Side-chain changes in a minibinder against a bacterial DUF2200 protein

Our target is a bacterial DUF2200 domain-containing protein: MIEHKIFTMNFANIYSLYIKKITKKGRTIDELHDLIYWLTGFDGASLDEILKKQVSFRDFFHIAPALNPERHKIKGSICGIKIESISDPLMKEIRYLDKIVDDLAKGKTLERIKTRL

We start from this 67-residue minibinder: MDFEKIFKKEFPEHYKLKLELKKIAKRKGKSEDDFHDLYQDIDFAALYGIKFSEKEIKEYKEKGEKI

Modelled complex:
């Protein structure tokens, strides 16, 4: 099986891209963190520790304290690919995160993002 | 290691397209902020493992020319 390059990349680098993406659209780091906490069960201290340890994106999801079961309701497309069509479980977890970050950057409220309404 | 150096090494075709768009931006007198959305789309496409066809590359350059 071919491993996607993003699985072994340092999550802190991707996190920095997320910050740039949402702050350029006038959203705050606190809002990004709220979504990360909601999705993964991390909190401020544990997320900070993960960023300092420079864990891979794979390890980020492996370490996540409580992946939110509501994440399976996240649907739609990122870069022309429907999340529903993704078969690789880790890629799917990554795309759930990517989608809610994209929603934040596009101006959706935290409530709409979390309720999928 | 600098993320740009990692990106150039891991995603050379996407990096090449970004350089071509940066040349377009410079020629048109546009800032990095003016092209931000295009650069971001390319960055995330690379991270997702999406490779661009020649048609898609032309479409990105055309979008850049219209900014």
């Amino acid at each position: 099986m071919i491993e996607h390059k993003i699985f072994t990349m340092n999550f802190a680098n991707i996190y920095s891209l997320y910050i740039k993406k949402i702050t350029k659209k006038g959203r705050t780091i606190d809002e990004l963190h709220d979504l990360i906490y909601w999705l993964t069960g991390f909190d401020g201290a544990s997320l900070d520790e993960i960023l300092k340890k420079q864990v891979s994106f794979r390890d980020f999801f492996h370490i996540a304290p409580a992946l939110n079961p509501e994440r399976h309701k996240i649907k739609g497309s990122i870069c022309g690919i429907k999340i529903e069509s993704i078969s690789d479980p880790l890629m799917k977890e990554i795309r759930y995160l990517d989608k809610i970050v994209d929603d934040l950057a596009k101006g959706k409220t935290l409530e709409r993002i979390k309720t999928r309404l | 290691m600098d993320f740009e150096k990692i990106f150039k090494k891991e995603f050379p075709e996407h990096y090449k397209l970004k350089l071509e768009l940066k040349k377009i931006a410079k020629r048109k007198g546009k800032s990095e902020d003016d092209f931000h959305d295009l650069y971001q789309d390319i960055d995330f496409a690379a991270l997702y493992g999406i490779k661009f066809s020649e048609k898609e590359i032309k479409e990105y350059k055309e979008k850049g020319e219209k900014i």

The site is mostly helical. The binder's third helix lies against the target's L17, Y18 and K21, forming salt bridges with K24 and K25 at one end and reaching C79, R95 and D98 at the other. Its first helix and the following loop meet the target's K5, M9 and N13. All the structures and outcomes we discuss come from computation, and none has been measured. Each change is made in the binder, on the best design so far, which we call the working design.

1. We begin with D to T at position 43, in the third helix, where the aspartate only grazes the target's L17. The design ranks better, and we keep T43. Threonine touches L17 just as lightly, so the contacts don't explain the gain, though removing a charge beside a leucine may help.

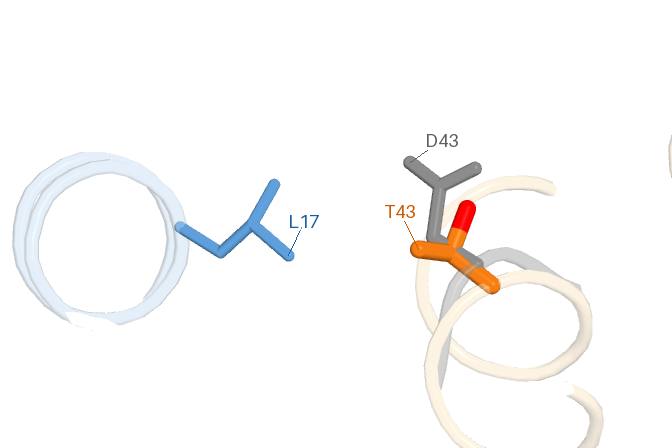
D to T at position 43 beside L17, with the old side chain gray, the new one orange and the target's residue blue. In every panel, a dashed line is a polar contact in that particular model; only those that persist from model to model count as bonds in the text.

2. On the same helix come H to F at position 36 and Q to M at position 40. H36 rests on the target's K24, and Q40 on its K21. The pair scores above the working design and joins it. F36 spreads across the target's K20, K21 and K24, while M40 stays on K21. Lysines have long hydrocarbon stems, which probably suit nonpolar partners, but we can't divide the credit.

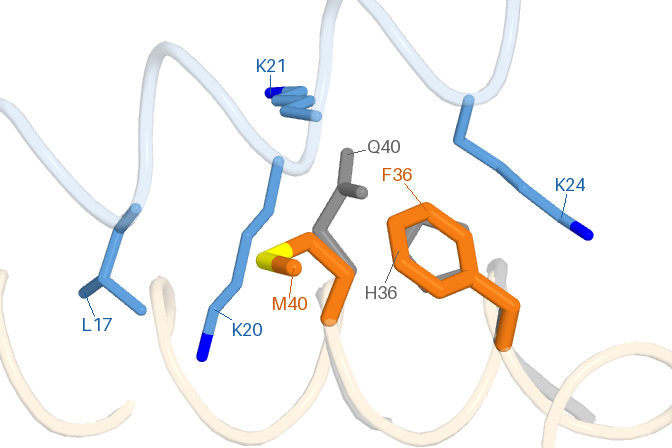
H to F at position 36 and Q to M at position 40, with target L17, K20, K21 and K24.

3. Next is F to Y at position 44, whose ring lies against the target's L17 and Y18. This ranks better, so Y44 stays. The tyrosine meets L17 and K21. Elsewhere, binder M40 and T43 settle onto L17 and binder I6 onto target N13, while E10 loses its packing against target K5, and I50 against C79. The hydroxyl may favor a ring position that seats the helix better.

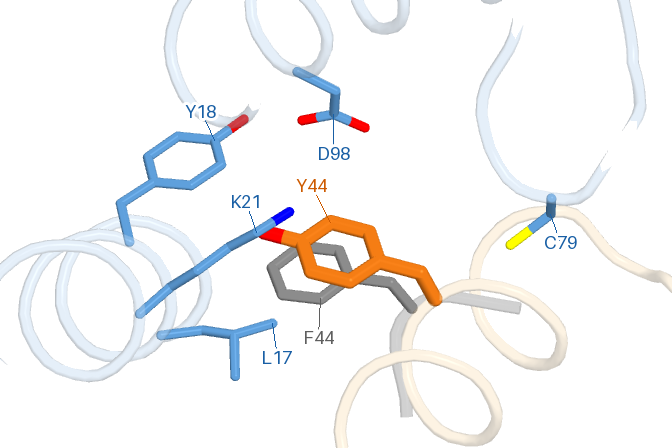
F to Y at position 44, among target L17, Y18, K21, C79 and D98.

4. Now we pair I to A at position 6 with A to K at position 45. The first-helix isoleucine sits against the target's N13, and the third-helix alanine just brushes its C79. The result scores above the working design, and both changes carry forward. A6 only skims the target's M9 and N13, while K45 lies against C79. Lysine's longer reach may help, as may less bulk at position 6.

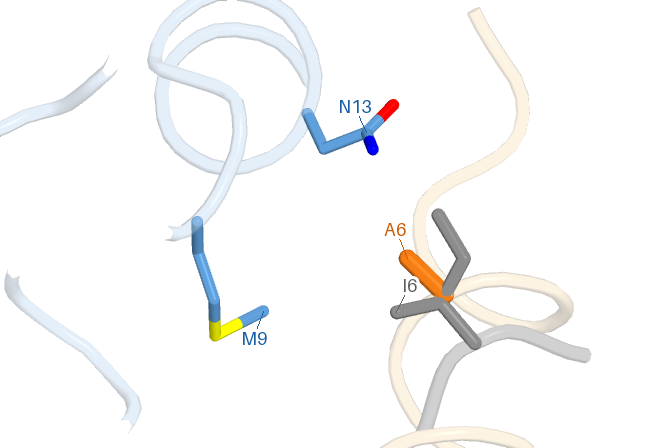
I to A at position 6, near target M9 and N13.

5. Consider F to V at position 3, where the first-helix ring covers the target's N13 and L17. The design ranks far worse. Valine still meets N13 but loses L17, probably because it is too short to cover that hydrophobic side chain.

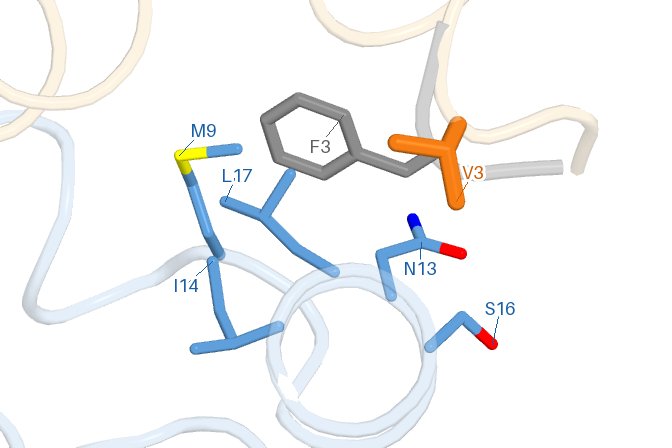
F to V at position 3, with target M9, N13, I14, S16 and L17.

6. In the loop after the third helix, we try I to D at position 50. The isoleucine leans on the target's I81. This design falls far below the working design. Aspartate finds no lasting partner, and a short, charged group is presumably a poor match for I81.

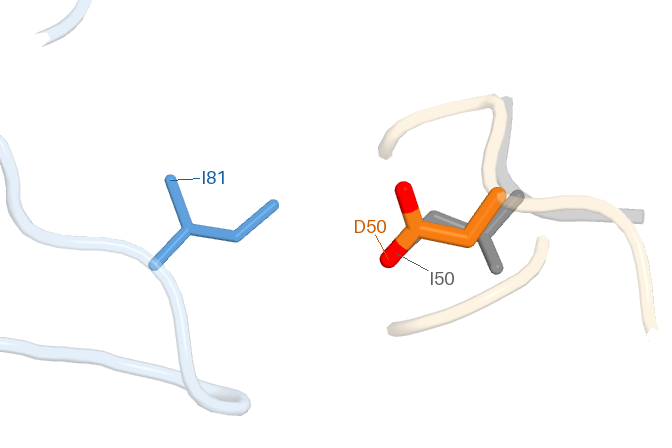
I to D at position 50, beside target I81.

7. Back in the first helix comes E to N at position 10, which has a backbone hydrogen bond with the target's K5. The ranking is about the same, and we retain E10. Asparagine preserves the bond and adds contact with target M9, while binder L47 slips off target I14. A bond involving the backbone may depend little on this side chain.

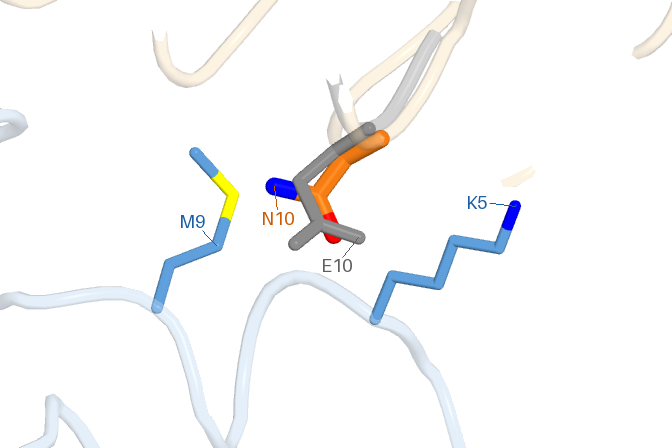
E to N at position 10, with target K5 and M9.

8. Near the binder's N terminus we make D to T at position 2, a loop residue in faint contact with the target's N13. It scores about level with the working design and isn't adopted. Threonine's contact is equally faint, suggesting that neither residue contributes much.

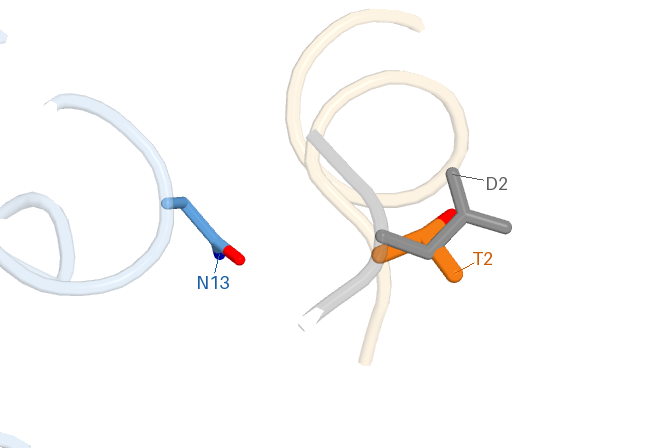
D to T at position 2, near target N13.

9. We combine A to G at position 6 with F to M at position 11. A6 skims the target's M9 and N13, while F11, in a loop, lies on its K5 and M9. Together they rank far worse. G6 has no persistent contact, and M11 holds only K5. Uncovering M9 could be costly, and glycine could also loosen the helix.

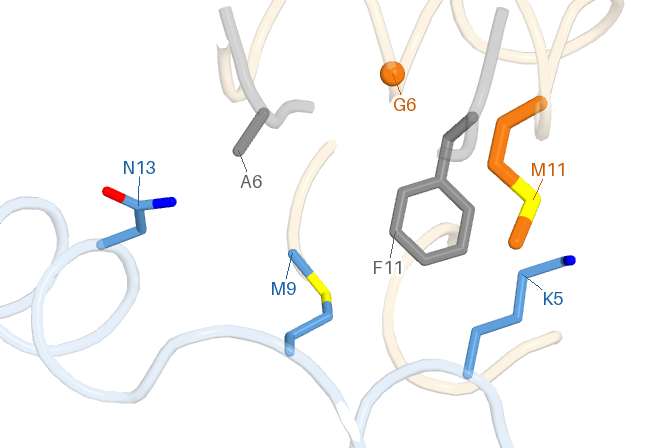
A to G at position 6 and F to M at position 11, with target K5, M9 and N13.

10. Here we have E to Y at position 10 and Y to W at position 44. E10 makes its backbone bond with target K5, and Y44, in the current working design, touches target L17, K21 and D98. The pair scores far below that design. Y10 rests on K5 without the bond, and W44 trades K21 for Y18. The lost bond or the bulkier ring at position 44 could be responsible.

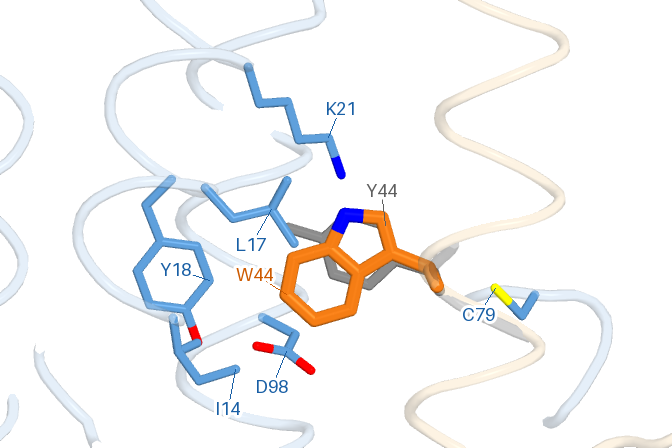
Y to W at position 44, among target I14, L17, Y18, K21, C79 and D98.

11. On the third helix, take M to A at position 40 and Y to H at position 48. M40 spans the target's L17 and K21; Y48 nestles among its I78, C79, R95 and D98, hydrogen bonding to D98. The ranking is far worse. A40 loses contact. H48 meets target M91 and R95 and hydrogen bonds to R95 and D98, but leaves I78 and C79, while binder D33 gains a backbone bond with target K24. The added bonds apparently cannot replace the packing lost across both positions.

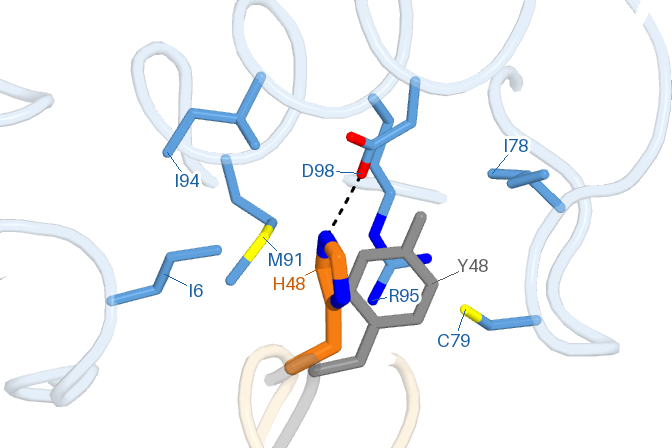
Y to H at position 48, among target I78, C79, M91, R95 and D98.

12. We return to the first helix for A to F at position 6 and E to K at position 10. A6 lightly touches target M9 and N13, and E10 bonds with target K5. This lands far below the working design. F6 presses on M9 and K10 keeps the backbone bond, but binder F3, F11 and L47 lose target N13, M9 and I14, respectively. The new ring may displace its neighbors, or K10 may repel K5.

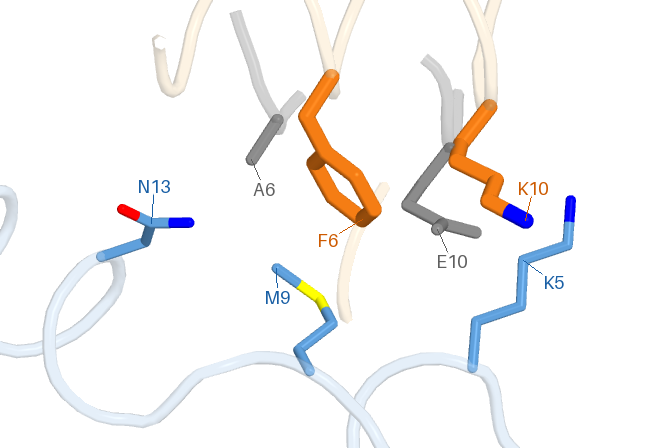
A to F at position 6 and E to K at position 10, with target K5, M9 and N13.

13. Next comes K to E at position 45, where lysine lies against the target's C79. The design ranks worse. Glutamate reaches C79 too, so the contacts offer no explanation; the surroundings may simply prefer a positive charge to a negative one.

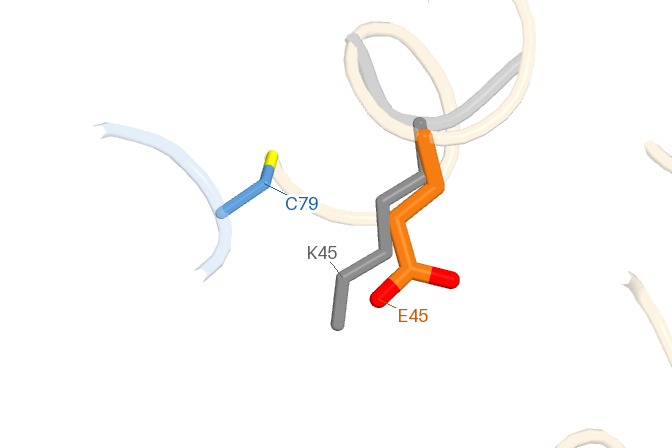
K to E at position 45, beside target C79.

14. Two earlier changes now appear together, D to T at position 2 and E to N at position 10. D2 grazes target N13, and E10 has its backbone bond with target K5. The ranking hardly moves, and neither is kept. Both interactions persist, consistent with each change being neutral alone.

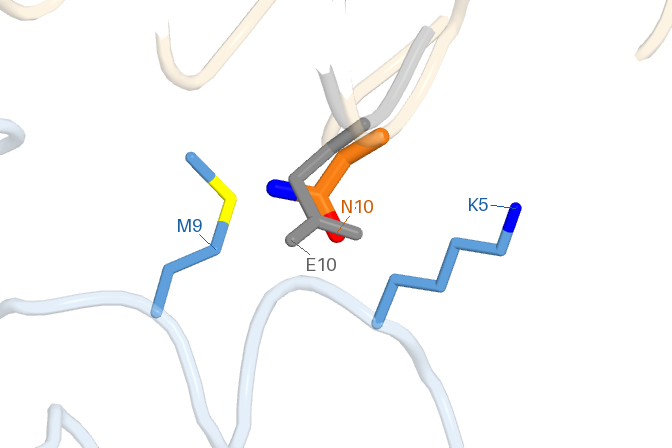
E to N at position 10, with target K5 and M9.

15. This time D to T at position 2 accompanies K to E at position 51. D2 brushes target N13, while K51, in a loop, has no regular partner on the target. The design roughly ties the working design, which stands. T2 still brushes N13 and E51 remains unengaged, probably why reversing this charge matters little.

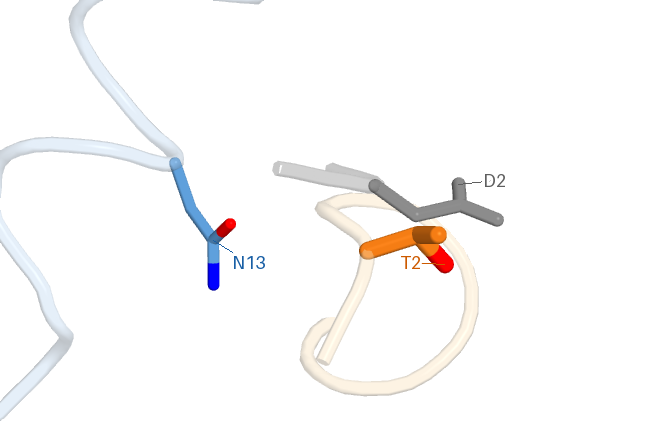
D to T at position 2, near target N13.

16. We turn to D to P at position 37 and M to Q at position 40. D37 forms a salt bridge with target K25, and M40 covers target L17 and K21. This pair scores below the working design. P37 loses the bridge, Q40 only grazes L17 and K21, and binder D33 stops packing against target K24. Any of these losses may matter, and proline may also distort the third helix.

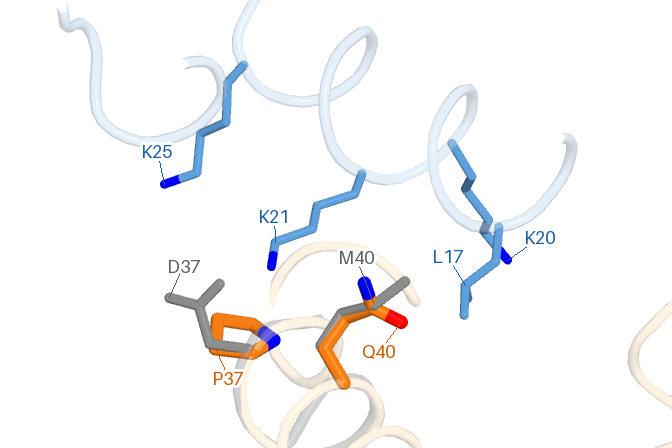
D to P at position 37 and M to Q at position 40, with target L17, K20, K21 and K25.

17. Now take Y to M at position 39, a third-helix residue without sustained target contact. The two designs rank about equally, and Y39 remains. Methionine doesn't engage the target either, which likely accounts for the tie.

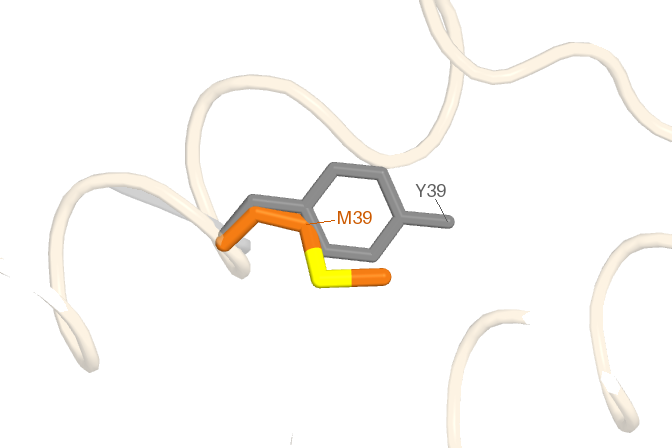
Y to M at position 39, with no target residue close enough to draw.

The best overall is design 4, which carries A6, F36, M40, T43, Y44 and K45 and ranks far better than the start, with a confidently predicted interface: MDFEKAFKKEFPEHYKLKLELKKIAKRKGKSEDDFFDLYMDITYKALYGIKFSEKEIKEYKEKGEKI

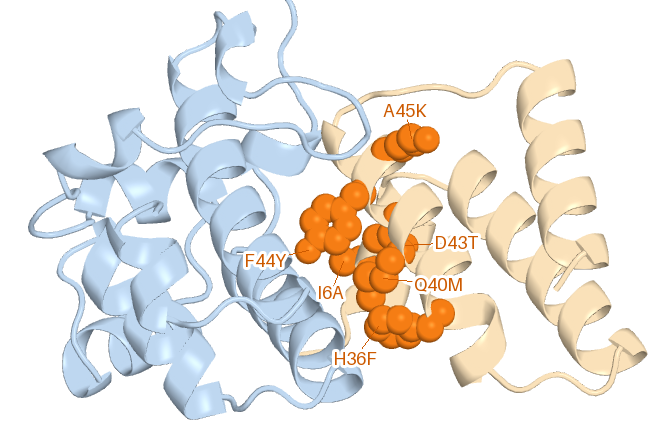
The final complex, with the target pale blue, the binder pale orange and side chains that differ from the start as orange spheres.

So what does this target want? The predictions favor broad nonpolar coverage: phenylalanine at binder position 3 over target L17, isoleucine at 50 against I81, and tyrosine at 44 against L17, K21 and D98. Paired changes also support, less directly, binder F36 and M40 along the target's lysine stems, F11 over M9, and Y48 against I78 and C79 with its bond to D98. Binder L47 adds hydrophobic contact and D33 a salt bridge, though neither is varied here.

Around that core, the predictions favor threonine over aspartate at 43 and lysine over glutamate at 45, and are consistent with keeping an acid at 37, alanine at 6 and the backbone bond at 10. Positions 2, 39 and 51 tolerate the changes tried. The predictions argue against shortening the hydrophobic contact residues or making them charged and, more tentatively, against extra bulk at 6, 10 or 44 and glycine or proline within the contacting helices.